# Side-chain changes in a minibinder against a polysaccharide biosynthesis protein

The site on this polysaccharide biosynthesis protein is a largely helical surface where leucines, isoleucines and aromatic rings lie among lysines and arginines. A binder has to cover the greasy parts while accommodating the positive charges beside them. All structures and binding effects here are computed estimates and would need checking by experiment.

Target sequence: MADKKTGRGKDEVKICIACSAGGHLTEIKLLKKIYEKNEHFFLTFKRNNSLSLSKKEKVYFIKDPSRNPLSLLVNIVQSFRILKKENPDYIISNGAGVAIPACYIAKMMGKKVIFIESFCRMEPSLSGKLAHPVSDLFLVQYPQLKESYKKAVYAGSFI

Starting binder: MSKKLKKAAKKLAKAFKKLVKAVEKGEEGESKEDIKEAPIEFSSALMEFIEEIEEEEEEEEEQ

Here is the predicted structure of the unmutated complex.
């Protein structure tokens, strides 16, 4: 017997879009038709295209954790405080390292994590491998990547 | 930064380094056990660090 919930009422969700600036940000903006229908905000680091985006979108700048353990800790504190304040329902990310702590934090807060291997990745990326364990939906753009990721769903080239 | 928070921060940084290493070495077929365990260890260290952050914020609000 299937239990049916009548609580389908919420038409609007809040989405955190977390990614590196530059090419990752350019690619994930192709999902605009999905995220523009919902309340949303971006988590990224400062670069020319993310600064331009911040003029027309809600953008939080977080530290790129790069080579520095202190930068990782700063990134984690920033990401936690922003996710706690905004309380999104979903986090969507295509990488890279700047977004990985936010994915883990969101999962620990009980949020849904959607990760998308970048269009340029015909082989598993480091950020994809790091995010896969906490992803509720893991999208790949090349079918052969399903062999590398047990939970992968082939999304084709619609991004 | 308190001694508890500093210890949690060091543990977290080490767990992240282990996670990155496990993923990189797993590509070369060295340790599949580390690939499964490292995310769990990182998540645990992350939880501890966040808890210490929240405890210190509560103490600051009392003052």
């Amino acid at each position: 017997m299937a239990d049916k919930k009548t609580g389908r009422g919420k038409d609007e969700v809040k989405i955190c879009i977390a990614c590196s600036a530059g090419g990752h940000l350019t690619e994930i903006k192709l999902l605009k038709k999905i995220y523009e229908k919902n309340e949303h905000f971006f988590l990224t680091f400062k670069r020319n295209n993310s600064l331009s985006l911040s003029k027309k979108e809600k953008v939080y700048f977080i530290k790129d954790p790069s080579r520095n353990p202190l930068s990782l800790l700063v990134n984690i504190v920033q990401s936690f405080r922003i996710l706690k304040k905004e309380n999104p329902d979903y986090i969507i990310s295509n990488g890279a390292g700047v977004a990985i702590p936010a994915c883990y934090i969101a999962k620990m807060m009980g949020k849904k994590v959607i990760f998308i291997e970048s269009f340029c990745r015909m082989e598993p990326s480091l950020s994809g491998k790091l995010a896969h364990p906490v992803s509720d939906l893991f999208l790949v753009q090349y079918p052969q990547l399903k062999e590398s990721y047990k939970k992968a769903v082939y999304a084709g080239s619609f991004i | 930064m308190s001694k508890k928070l500093k210890k949690a921060a060091k543990k977290l940084a080490k767990a992240f380094k282990k996670l990155v290493k496990a993923v990189e070495k797993g590509e070369e077929g060295e340790s599949k056990e580390d690939i499964k365990e490292a995310p769990i260890e990182f998540s645990s260290a992350l939880m501890e660090f966040i808890e210490e952050i929240e405890e210190e914020e509560e103490e600051e609000e009392e003052q």

The 63-residue binder met the site with two helices. Each candidate was compared with the baseline, the best design up to that point.

## E54->D

E54, on the binder's second helix, lay against target F80 and formed a salt bridge with target K84. With aspartate, predicted binding was reduced, and the model could not settle on a pose. Aspartate keeps the charge but is one methylene shorter, so it probably struggled to reach the lysine and cover the ring.

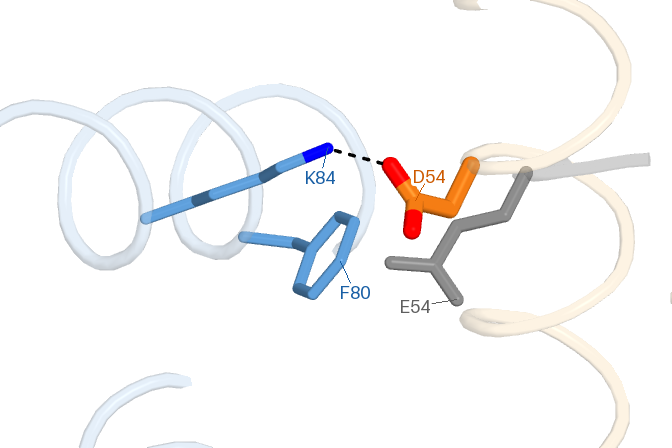
E54->D beside target F80 and K84, with the old side chain gray, the new one orange and target residues blue. The close-ups each come from a single predicted structure, whose polar contacts are dashed; the text goes by what most predictions agree on, which may be fewer bonds.

## I50->H

One turn earlier, binder I50 also touched target F80. The modelled interface deteriorated with histidine, leaving no reliable placement. A flat, polar imidazole is likely a poor substitute for an aliphatic group on this greasy patch.

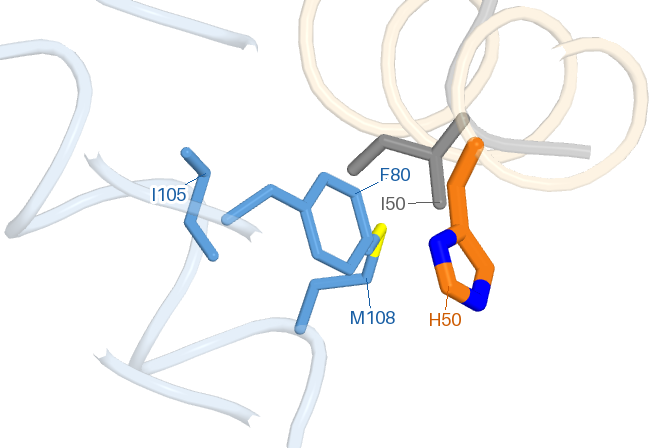
I50->H with target F80, I105 and M108.

## K17->Y

K17, on the binder's first helix, had no consistent contact with the target. Tyrosine left predicted binding essentially unchanged, and lysine stayed. The ring did reach target P69, but that contact apparently added little here.

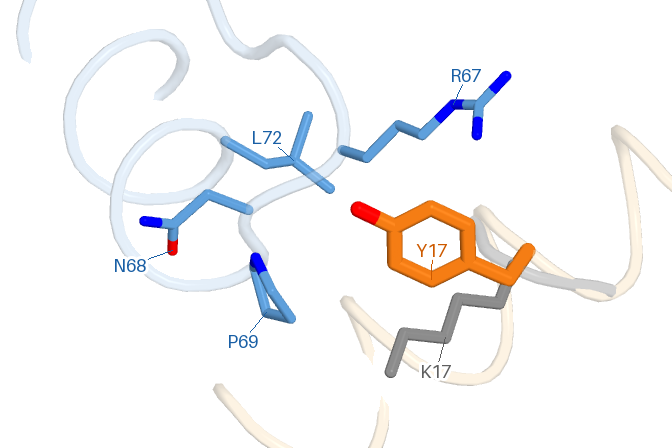
K17->Y near target R67, N68, P69 and L72.

## F42->M

Binder F42, in the second helix, rested against target Y104. Methionine was predicted to destabilize the complex, and its binding mode was uncertain. Although hydrophobic, a flexible thioether chain probably cannot replace the broad, rigid face that phenylalanine offers a tyrosine.

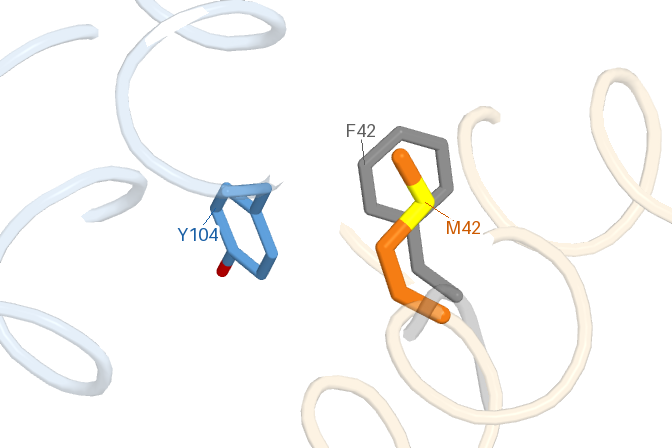
F42->M next to target Y104.

## I50->K

This candidate put lysine in place of the isoleucine contacting target F80. Predicted binding fell, and no dependable pose emerged. A charge on this nonpolar surface would be costly to desolvate, and nearby target K84 might repel it.

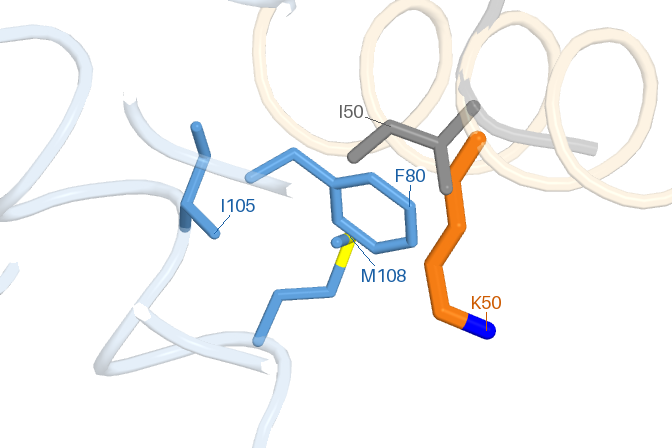
I50->K with target F80, I105 and M108.

## F16->Y

Binder F16, in the first helix, leaned on target L72. The modelled interface improved with tyrosine, which entered the baseline. The ring still met L72, while binder E27 lost its contact and salt bridge with target K129. The added hydroxyl had no identified partner, so the contacts do not explain the gain.

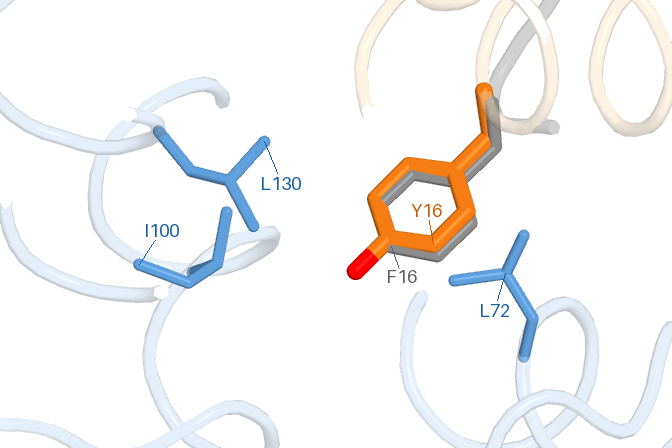
F16->Y among target L72, I100 and L130.

## V23->D + E24->D + F49->S

In the baseline, binder V23 touched target K129 and L130 and made a backbone hydrogen bond to K129. Its neighbor E24 formed a salt bridge with target R67, and second-helix F49 covered target L73, I76 and V77. Together, the changes reduced predicted binding and left the pose unresolved. Placing a charge by a leucine, shortening an acid and removing a large ring could each have hurt, but their effects cannot be separated.

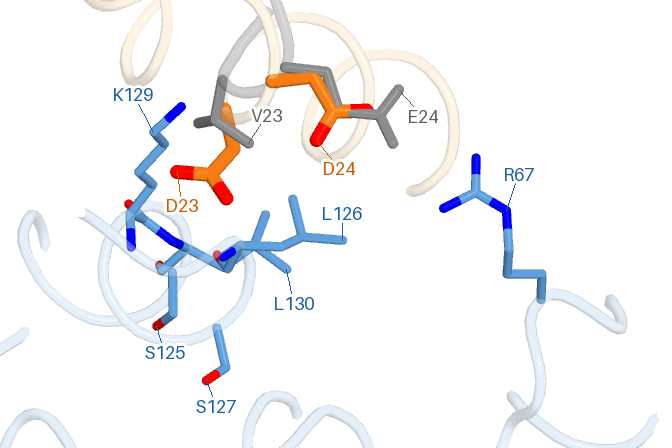
V23->D + E24->D laid onto the earlier design's pose, near target R67, L126, K129 and L130.

## I50->K with Y16 present

Lysine was now tested in the baseline carrying Y16, where binder I50 contacted target I105 as well as F80. The modelled interface deteriorated sharply, without a trustworthy pose. Seeing a penalty in both backgrounds supports the inference that this patch rejects a positive charge.

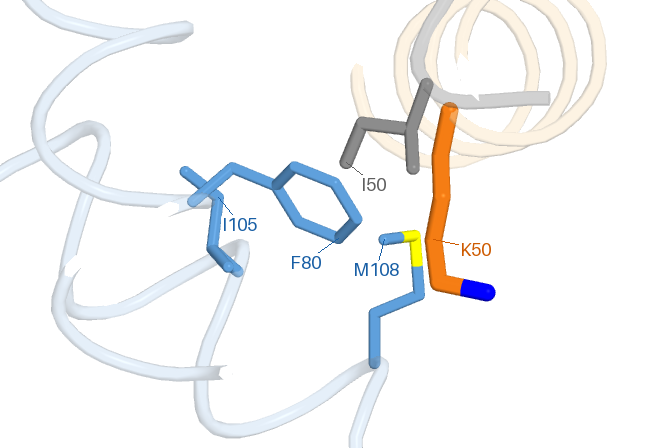
I50->K in the Y16 background, with target F80, I105 and M108.

## I50->L

Here the same isoleucine, against target F80 and I105, became its isomer leucine. The change was predicted to stabilize the complex and was carried forward. L50 touched only F80 in this model, so extra contacts were not the explanation. Leucine stays nonpolar, unlike histidine or lysine, and its branching farther from the backbone may suit the helix better than isoleucine's.

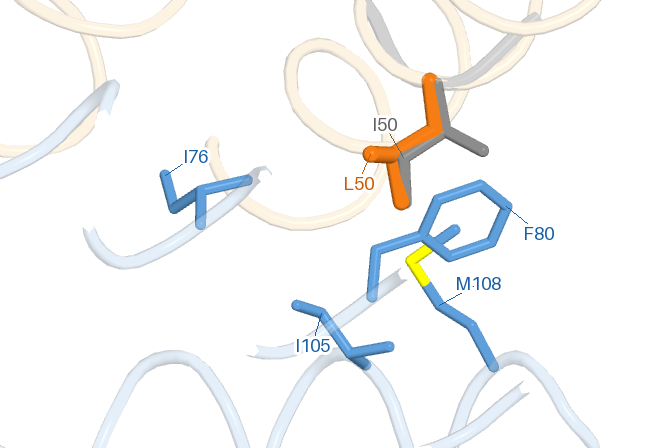
I50->L with target I76, F80, I105 and M108.

## I53->F

Binder I53, in the second helix, only grazed target V77. Phenylalanine made no real difference to predicted binding and was not kept. The ring lay against target V77 and R81, but binder L12 lost its contact with target L73, perhaps offsetting any benefit.

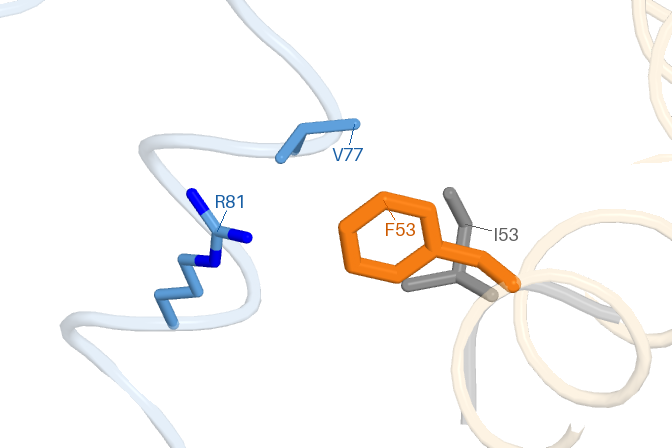
I53->F beside target V77 and R81.

## A13->V

On the first helix, binder A13 just brushed target P69. Predicted binding improved with valine, and V13 joined the baseline. It contacted target P69 and L73, while binder L12 gave up its own contact with L73. The extra methyl groups plausibly filled space that alanine had left open.

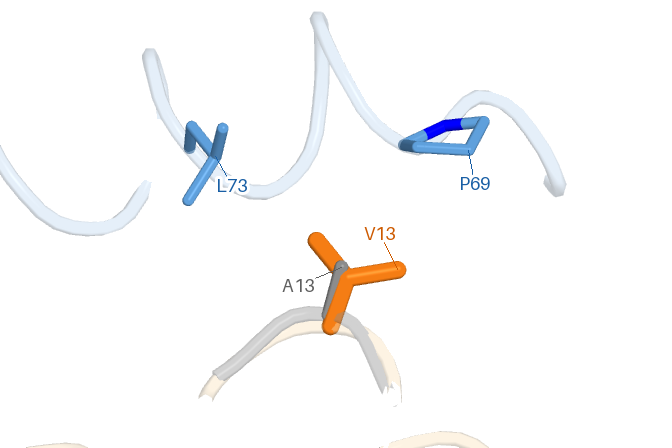
A13->V with target P69 and L73.

## L12->E

The neighboring binder residue, L12, still sat against target I76. Glutamate was predicted to destabilize the complex severely. E12 touched target L73 and I76, but neither side chain can compensate a carboxylate. The likely cost was stripping water from a charge, which shows why contact alone does not imply benefit.

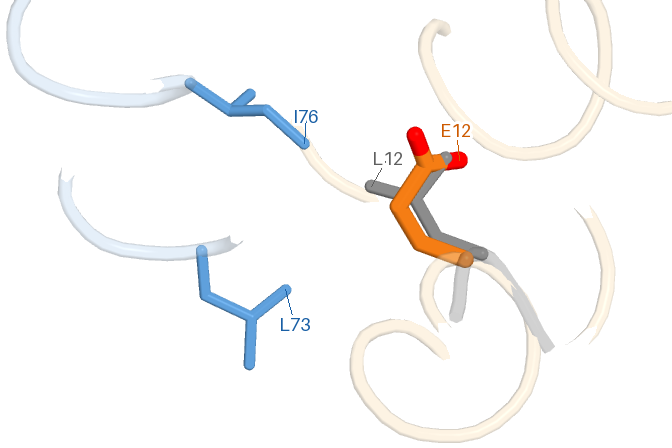
L12->E against target L73 and I76.

## P39->S

Binder P39, in the second helix, contacted target P133. With serine the modelled interface was about as good as before, so the baseline kept proline. S39 retained that contact and hydrogen-bonded to target Y104, and binder V23 picked up target L126. The new hydrogen bond may merely have replaced one to water.

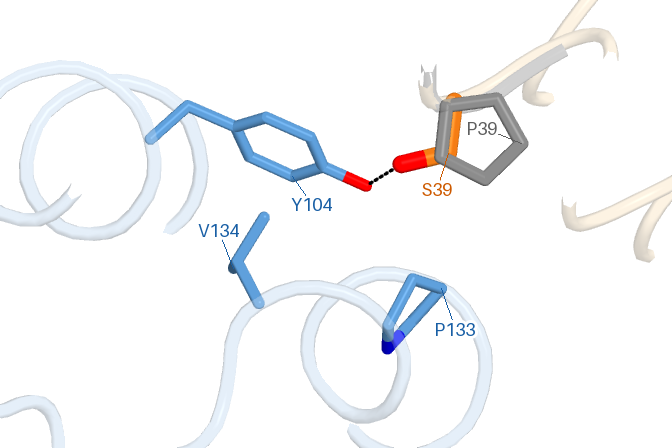
P39->S near target Y104, P133 and V134.

## Y16->L + L46->I + L50->F

Binder Y16 touched target L72, L46 nestled among target I76, Y104, I105 and M108, and L50 met target F80. Changing all three greatly reduced predicted binding, and the binder could no longer be placed with confidence. Every replacement was hydrophobic, suggesting that shape matters too, though no single change can be blamed.

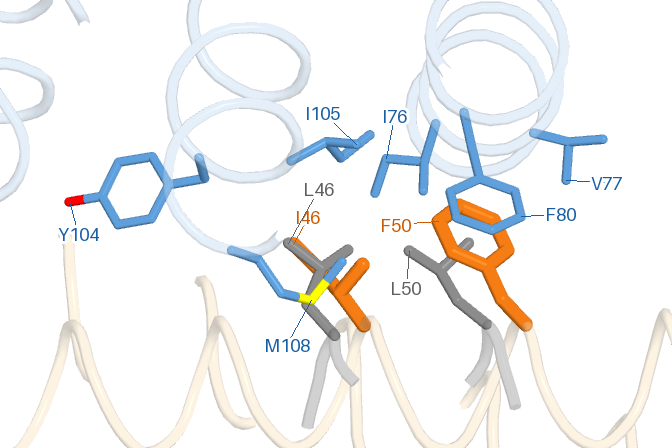
L46->I + L50->F among target I76, V77, F80, Y104, I105 and M108.

## V23->F + F49->Y + I53->Y

Binder V23 contacted target K129 and L130, F49 spanned target L73, I76 and V77, and I53 touched V77. Predicted binding held roughly level, and none of these changes was retained.

The new rings kept those contacts. The backbone of F23 hydrogen-bonded to target K129, and Y53 hydrogen-bonded to target R81. Binder L50 also reached target I76 and I105, while binder V20 lost target L130. There seemed to be room for the larger groups, although opposing effects may have cancelled.

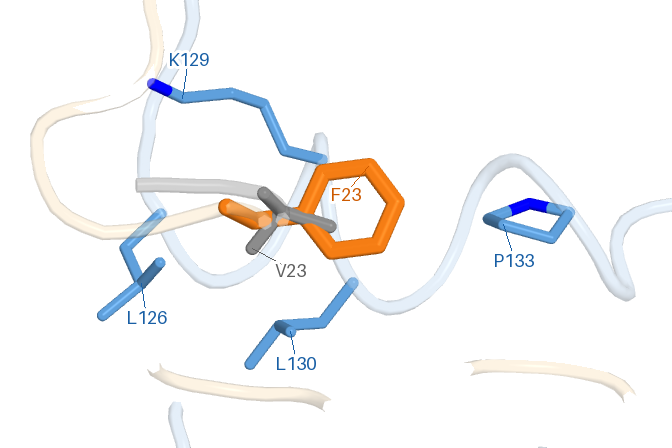
V23->F with target L126, K129, L130 and P133.

## K17->Y + V23->A + P39->S

In the baseline, binder K17 was in marginal contact with target P69, V23 lay against target K129 and L130, and P39 met target P133. The modelled interface improved, and all three changes were adopted.

Y17 lay along target R67 and P69 and hydrogen-bonded to the backbone of R67 and N68. A23 kept the L130 contact and made a backbone hydrogen bond to K129, which binder I35 now touched too. S39 contacted target Y104 and P133. Anchoring the target's loop may have helped, but K17->Y and P39->S had each been neutral alone, the former in an earlier background, and V23->A was never isolated. The credit belongs to the combination.

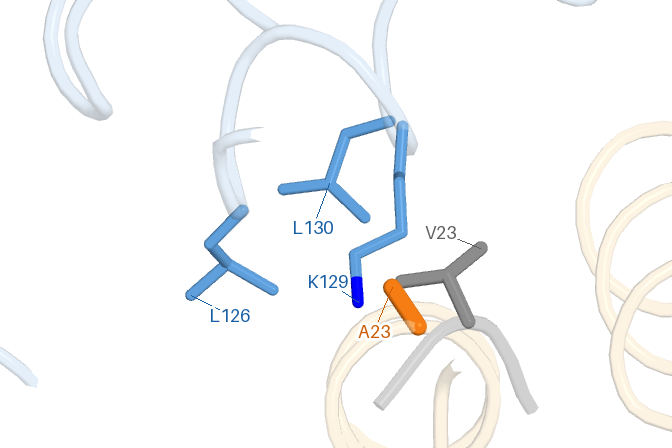
V23->A with target L126, K129 and L130.

## The final design

The best design overall carried A13->V + F16->Y + K17->Y + V23->A + P39->S + I50->L. Its predicted binding was far better than that of the start, and its interface was modelled with confidence.

Final binder: MSKKLKKAAKKLVKAYYKLVKAAEKGEEGESKEDIKEASIEFSSALMEFLEEIEEEEEEEEEQ

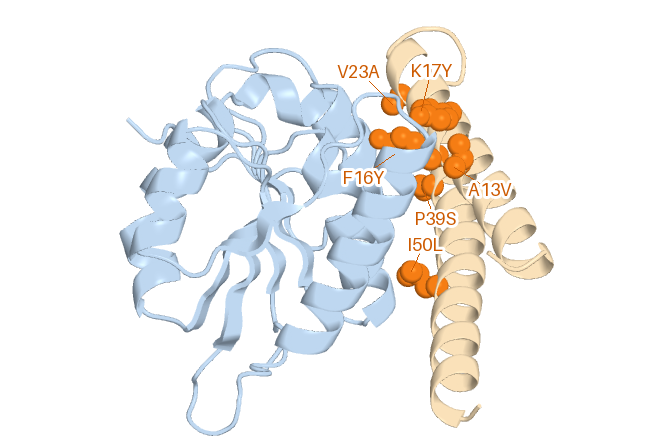
The final complex, with the target pale blue, the binder pale orange and side chains that differ from the start as orange spheres.

## What this target wants from a binder

The predictions favor a well-fitted hydrophobic center. On the binder's first helix, that means leucine at 12 against target I76, valine at 13 against target P69 and L73, and tyrosine at 16 against target L72. On the second, they favor phenylalanine at 42 against target Y104 and leucine at 50 against target F80. Binder L46 and F49 also cover much of the nonpolar surface, although neither was changed alone.

At the edge, binder position 54 appears to need glutamate's reach to target K84, while the untested E57 pairs with target R81. Binder Y17, A23 and S39 were favored as a set, and extra aromatic bulk at 53 brought no clear gain.

The models argue against glutamate at binder position 12, lysine or histidine at 50, methionine at 42 and a shorter acid at 54. They favor keeping charges off the greasy center and placing acids where they can reach the target's basic rim.